# Side-chain swaps in a minibinder against translation initiation factor IF-2 subunit beta

The N-terminal helix of translation initiation factor IF-2 subunit beta from Nanoarchaeota presents a stripe of aromatic and aliphatic side chains edged with charges. The starting design, a helical minibinder of 76 residues, covers this stripe with its first and third helices and also reaches a nearby target helix.

Target sequence: MIPKYEDMLDEVYEKLSKIKVSHGSSLGLISVPLPKVNYIGKWTSIENTKNILEVINRDITLLALFFQKEFNVPSKIEDNKIILQKKIDFEKIKDKLDKFVDIFVRCPVCKKLDTKIEKRERIYYIKCMVCGAESPIIYYIR

Starting binder sequence: SKKSRAKKILSQGLKLIILFIELIDYNEKLSKKEKNKLIKKLKKYRKEFFEMKDDEESLKKKFEEVYYDFKPLINQ

This is the structural model for those sequences.
Amino acid sequence: MIPKYEDMLDEVYEKLSKIKVSHGSSLGLISVPLPKVNYIGKWTSIENTKNILEVINRDITLLALFFQKEFNVPSKIEDNKIILQKKIDFEKIKDKLDKFVDIFVRCPVCKKLDTKIEKRERIYYIKCMVCGAESPIIYYIR
Amino acid sequence: SKKSRAKKILSQGLKLIILFIELIDYNEKLSKKEKNKLIKKLKKYRKEFFEMKDDEESLKKKFEEVYYDFKPLINQ
């Protein structure tokens, strides 16, 4: 087998993905997909980057730059996937994705994820589509 | 190599634990008290995985122990 444990992990991942979709649909809430991590040699590919970004309504360039800064490694975008030029554990990618959501996606007023980014006078804001709050984003990306 | 296989199983075990914690968090049939108990058990398993750094067979047994211990949550 060899892939026996990967099959067990895939089973749990697929069940969890179904539950998160159902939970979000039932409550009208956004549920961020777990990252699906694959390795290409010594590099890390986030296989479901497109799905994650569609759910949180954010640009792939912003997320790629965020990962590049947080992991201090080059990132590139290939076939709508973010590729990090270092082998990075799943748990670390999950932690940073959660941080990205908290900084760039979650409304600090109502805590909902149905938001978008607006730029005004060189300042980026989170515009909440649920409560209408506009909250400035403070994060050094460069 | 034998060292490479042990590192892979450790990584897979840590991933398994994260997935089960998420599964527990979303389970609507469990009380908050029950969720805390199960998550505490998973955190203990995580510590045990790290303690088995030197033995591929011990890591395999632990992975299967965790999987079958929490497998009922998949069937809900």

All structures, and all judgments of whether a swap helps, harms or preserves binding, are computed rather than measured. Each round modifies the baseline, the best design so far.

## Helix 1 along the hydrophobic stripe

In round 1, Q12K/M52A in the binder is expected to leave affinity for the target about the same. Binder Gln12 hydrogen-bonds to target Glu6 and rests against Leu9. Lysine keeps the Leu9 contact and forms a salt bridge with Glu6, apparently an even trade of polar interactions. Binder position 52, in a loop, has no persistent target contact as methionine or alanine. Neither swap is kept.

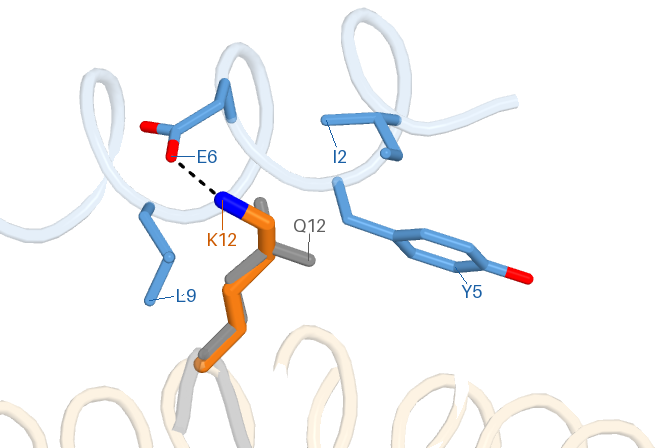
Q12K, with the old side chain in gray, the new one in orange and target Ile2, Tyr5, Glu6 and Leu9 in blue. Here and below, any dashes link polar atoms that lie close in one sampled model; the description keeps to bonds found in a majority of the models.

In the I18Y/L19A variant of round 2, the predicted interaction with the target is strengthened. The binder repositions: where Ile18 lay against target Phe90 and Glu91, Tyr18 meets target Ile30, Lys112 and Asp114 and hydrogen-bonds to the aspartate, which an isoleucine side chain cannot do. Binder Ala19 touches target Val12 and Tyr13 as leucine did. Binder Ser11 gains a hydrogen bond to the backbone of target Val130, while binder Glu22 loses its salt bridge to target Lys94. The separate effects of the swaps are unknown, and both enter the baseline.

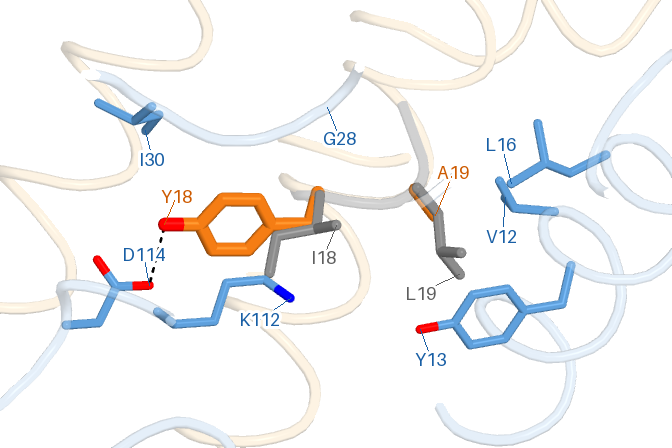
I18Y/L19A near target Val12, Tyr13, Ile30, Lys112 and Asp114, with the old binder superimposed on the new pose.

## Helix 2 and the flanking contacts

In round 3, modelled binding to the target, given R46Y/Y67R, drops. In the baseline, binder Arg46 forms a salt bridge with target Asp114 and a hydrogen bond to the Val55 backbone. Binder Tyr67 covers target Met8, Glu11 and Val12 and hydrogen-bonds to the glutamate. The variant cannot be placed reliably on the target, so its contacts are unknown. Either swap could be responsible, and both are discarded.

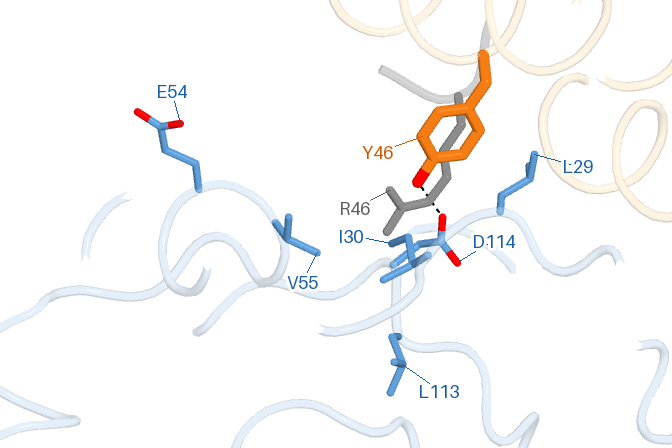
R46Y beside target Glu54, Val55 and Asp114.

Should the binder carry Y26L/R46Y, as in round 4, its affinity is predicted to fall. Binder Tyr26 lies along target Ile19, Lys20, His23 and Gly24, with a hydrogen bond to the Gly24 backbone that a leucine side chain cannot supply. The charge of binder Arg46 is removed again. No dependable model of the new complex emerges, and the baseline stands.

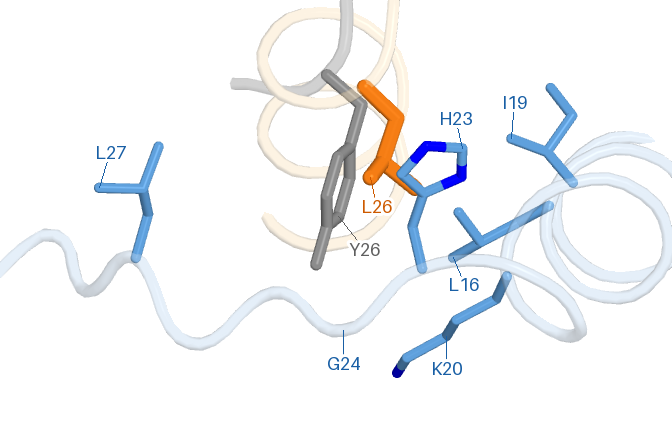
Y26L beside target Ile19, Lys20, His23 and Gly24.

After L16M/A19T/R46H in round 5, the binder shows a large predicted loss in affinity relative to the baseline. Binder Leu16 and Ala19 originally sit on the stripe formed by target Leu9, Val12 and Tyr13, but the variant's placement is too uncertain to describe. Rounds 3 to 5 all replace binder Arg46, which suggests that a positive charge near target Asp114 is useful, although none tests this alone. The swaps are dropped.

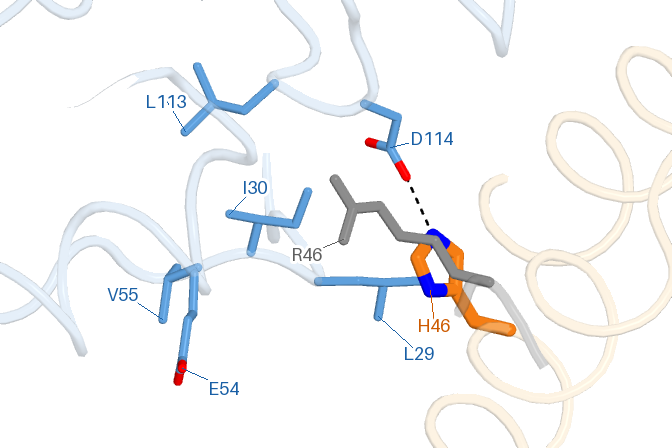
R46H near target Ile30, Val55 and Asp114.

## Helix 1 and the target's C-terminal region

Next to the baseline, the L14G/E22R variant of round 6 is predicted to bind the target worse. Binder Leu14 contacts target Asp114, Met129 and Val130, and binder Glu22 leans on target Leu16. Glycine removes a nonpolar side chain and tends to destabilize helices, while arginine reverses a charge. Without a trustworthy bound structure, both explanations remain conjecture. The baseline is unchanged.

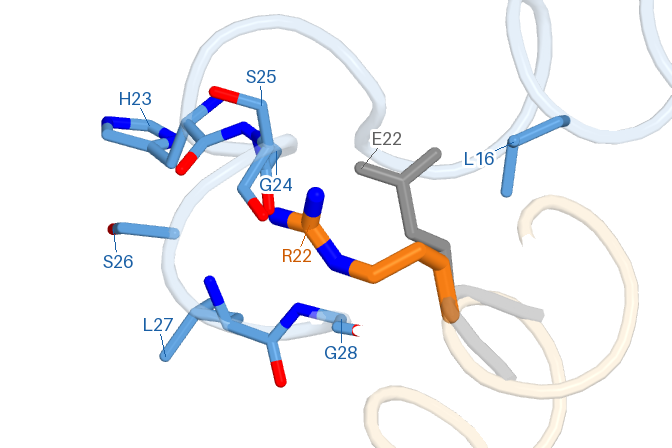
E22R near target Leu16 and His23 through Gly28, with the variant superimposed on the earlier design's pose.

In round 7, K7F/K15Q in the binder is expected to raise affinity for the target. Binder Lys7 sits close to the like charge of target Lys127, whereas phenylalanine settles against Lys127, Met129 and Gly132. Binder Gln15 keeps the lysine's contact with target Leu9 and adds hydrogen bonds to Tyr13 and the Val130 backbone. Relief of repulsion, added packing and the new bonds may all contribute. Both swaps are carried forward.

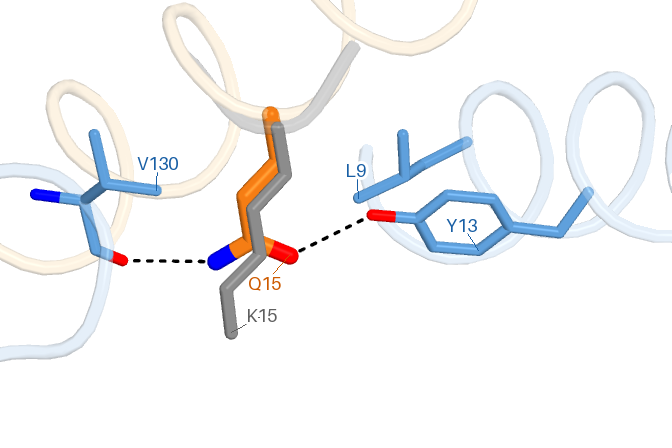
K15Q among target Leu9, Tyr13 and Val130.

## The edges of the interface

In the F50S/E64Y/I74Y variant of round 8, the computed interaction is weakened. Binder Phe50 spans target Asn57, Asp114, Thr115, Lys116 and Met129, while serine only grazes Met129. Tyrosine at binder position 64 touches target Tyr5 and Met8 but forfeits the glutamate's salt bridge to Lys4. At binder position 74, tyrosine keeps target Glu11 and exchanges Val12 for Lys15. Any of these changes could matter, and none is retained.

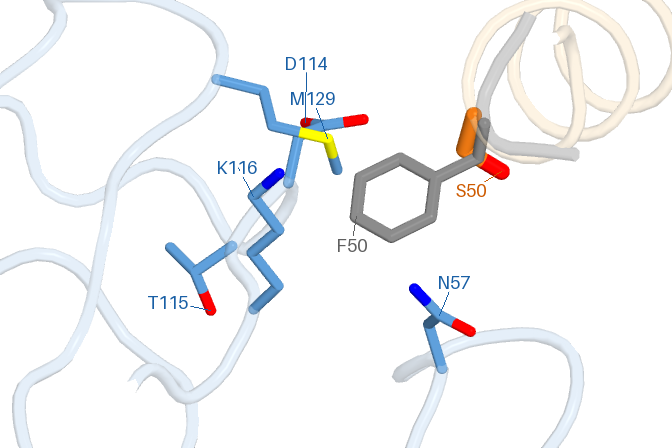
F50S facing target Asn57, Asp114, Thr115, Lys116 and Met129.

In round 9, predicted binding, given Y26L/F50S/I74L, rises sharply. Binder Leu26 stays against target Ile19, Ser25 and Ser26 without the tyrosine's hydrogen bonds to the backbone, and binder Ser50 merely brushes target Asn57. Binder Leu74 retains the isoleucine's contacts with target Glu11 and Val12 and adds Lys15. Elsewhere, binder Ile9 and Gln12 engage target Tyr5, and binder Ser11 gains a hydrogen bond to the backbone of target Met129.

All three swaps join the baseline, although Y26L and F50S each appeared in a rejected variant, so a combination's result need not apply to its parts. I74L is not tested alone, and the contacts do not fully explain the size of the gain.

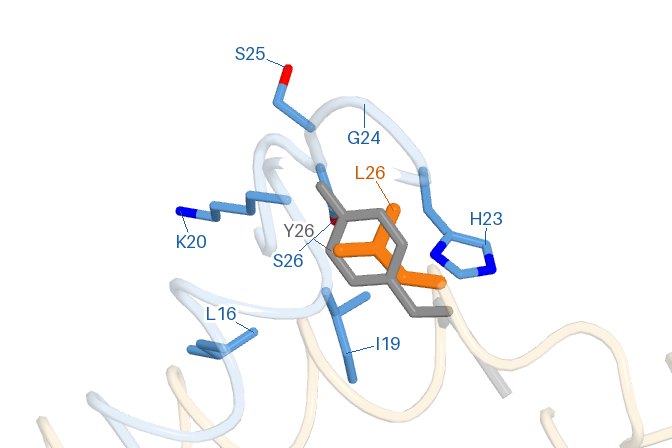
Y26L alongside target Ile19, Ser25 and Ser26.

Should the binder carry F7E/L23I/L26E, as in round 10, its affinity is expected to fall steeply. Binder Glu7 makes only glancing contact with target Lys127 and loses the ring's packing against Met129 and Gly132. Binder Ile23 adds target Ile19 to the leucine's contacts with Lys15 and Leu16. Binder Glu26 keeps target Ile19 but turns toward Val21 and hydrogen-bonds to Ser22. Charged groups appear to be poor substitutes for nonpolar surface here, and the swaps are set aside.

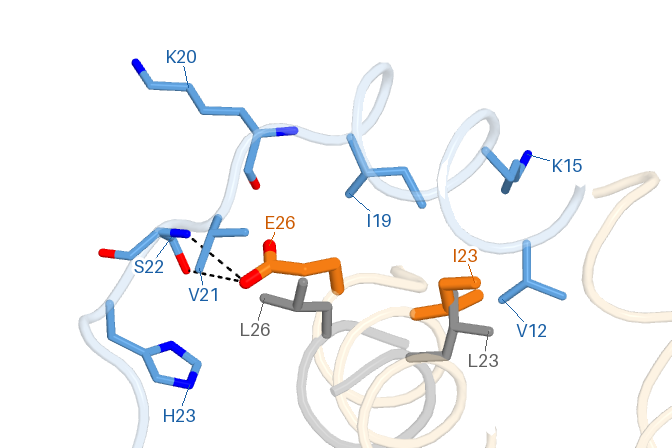
L26E/L23I near target Lys15, Ile19, Val21 and Ser22.

## Along the target's N-terminal helix

After K8H/F63W in round 11, the binder shows a large computed loss in affinity. Binder Lys8 has no lasting target contact, and histidine only just reaches target Glu6. Binder Trp63 contacts target Tyr5 and Met8 as phenylalanine does. However, binder Ile9 loses its packing and Gln12 its hydrogen bond with target Tyr5, while binder Glu64 gains both. The larger ring may disturb the fit around that tyrosine, though the histidine cannot be excluded. Neither swap is kept.

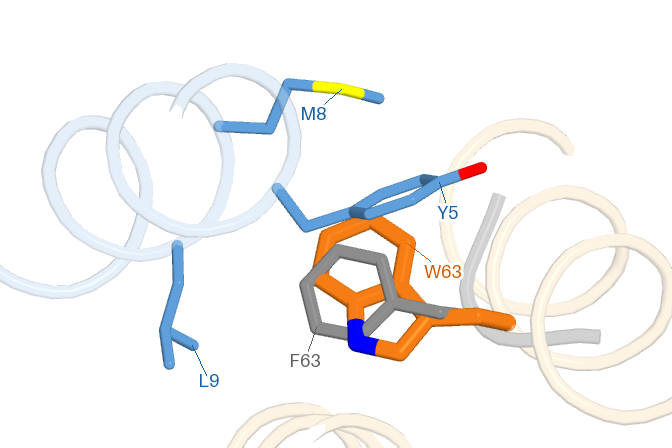
F63W against target Tyr5, Met8 and Leu9.

Compared with the baseline, the A19M/L23Y variant of round 12 is modelled to bind far worse. Binder Met19 adds target Leu16 to the alanine's contact with Tyr13, and binder Tyr23 keeps target Leu16 while trading Lys15 for Ile19. The whole binder shifts, separating its Leu14 from target Asp114 and its Gln15 from target Leu9. Extra bulk against the stripe plausibly displaces it. The baseline stays.

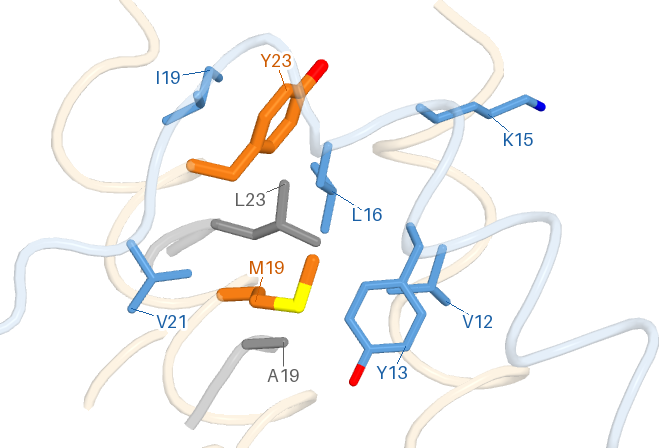
A19M/L23Y opposite target Tyr13, Lys15, Leu16 and Ile19.

In round 13, K8Y/L26A in the binder is expected to lower affinity. Unlike lysine, binder Tyr8 lies against target Tyr5 and Glu6 and hydrogen-bonds to the latter. Binder Ala26, however, scarcely reaches target Ile19 and gives up Ser25 and Ser26. A salt bridge from binder Glu22 to target Lys20 also disappears, as does the bond from binder Gln12 to target Tyr5. The losses seem to outweigh the additions, and both swaps are rejected.

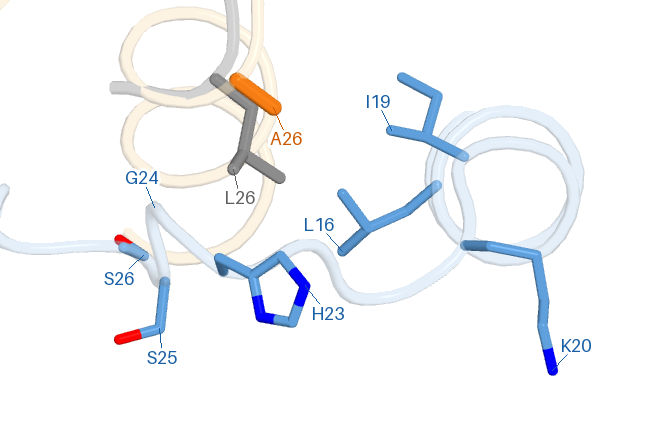
L26A near target Ile19, Lys20, Ser25 and Ser26.

## The early turns of helices 1 and 3

In the S11N/K60L variant of round 14, the predicted interaction is greatly strengthened, and the binder settles into a different position. Binder Ser11 hydrogen-bonded to the backbone of target Met129 and Val130. Asparagine instead nestles against target Tyr39, Asp89 and Phe90 and bonds to the Phe90 backbone. Binder Phe7 leaves target Lys127 and Met129 for Tyr39 and Lys87, and binder Ser4 gains a hydrogen bond to target Lys87.

Binder Leu60 touches target Tyr5 as lysine did, now with a wholly nonpolar side chain. The new arrangement probably underlies the gain, but neither swap can be credited alone. Both enter the baseline.

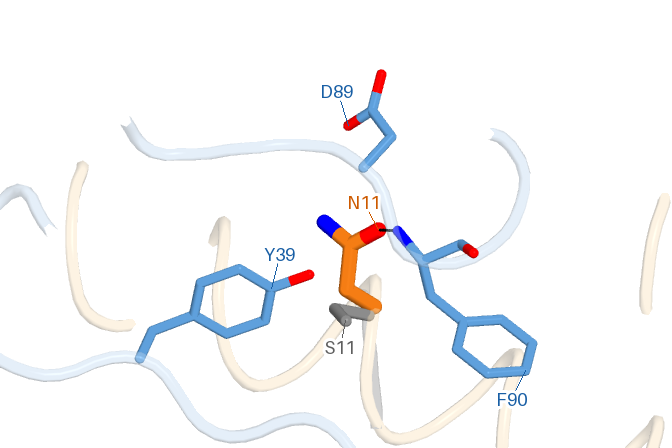
S11N with target Tyr39, Asp89 and Phe90, with the old binder superimposed on the new pose.

In round 15, computed binding, given K8Y/F63K, drops sharply. Binder Lys8 now forms a salt bridge with target Glu6, hydrogen-bonds to Asn38 and lies against Tyr39, whereas tyrosine offers only a hydrogen bond to Glu6. Binder Phe63 covers target Tyr5, Met8 and Leu9, but lysine finds no stable contact on this nonpolar patch. Both losses are plausible causes, and the variant is discarded.

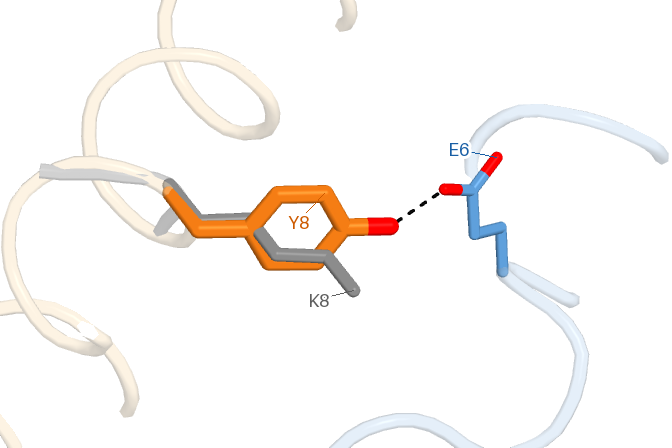
K8Y beside target Glu6, with the old binder superimposed on the new pose.

After R46K/E64M in round 16, the binder shows approximate parity in predicted affinity with the baseline. Binder Arg46 now pairs with target Glu91, and lysine preserves that salt bridge, consistent with charge being the important feature. Binder Met64 adds target Tyr5 to the glutamate's contact with Met8, perhaps offset by binder Phe63 losing target Leu9. The swaps are not adopted.

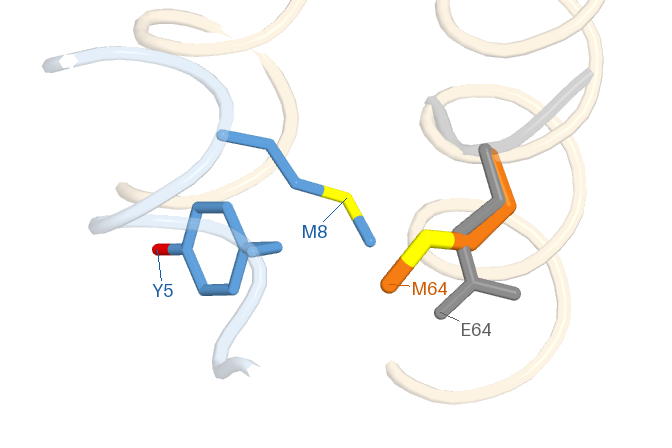
E64M next to target Tyr5 and Met8.

## The interface as a whole

The best design comes from round 14 and is predicted to bind far better than the start. It carries K7F/S11N/K15Q/I18Y/L19A/Y26L/F50S/K60L/I74L.

Final binder sequence: SKKSRAFKILNQGLQLIYAFIELIDLNEKLSKKEKNKLIKKLKKYRKEFSEMKDDEESLLKKFEEVYYDFKPLLNQ

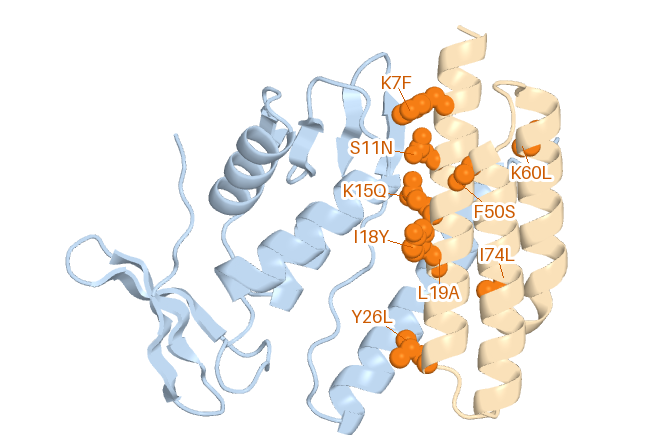
The final complex, with the target in pale blue, the binder in pale orange and side chains that differ from the start as orange spheres.

The predictions favor nonpolar cover for the target stripe of Tyr5, Met8, Leu9, Val12, Tyr13, Leu16 and Ile19. The binder supplies it with leucines at 16, 23, 26, 60 and 74, aromatic rings at 63 and 67, and a small alanine at 19. Beside the stripe, they favor rings at binder positions 7 and 18, the first against target Tyr39 and the second against target Leu34 and Phe90.

The favored polar contacts come from amides at binder positions 11, 12 and 15, which hydrogen-bond to the target backbone at Phe90 or Val37. Positive charges at binder positions 8 and 46 meet target Glu6 and Glu91, and binder Glu22 meets target Lys20.

Because swaps are tested in combination, the cautions are inferences. In the binder, the predictions disfavor added bulk at 19 and 23 together, acidic residues at 7 and 26, alanine at 26, glycine at 14 paired with arginine at 22, tryptophan or lysine at 63, and loss of the positive charge at 8 or 46.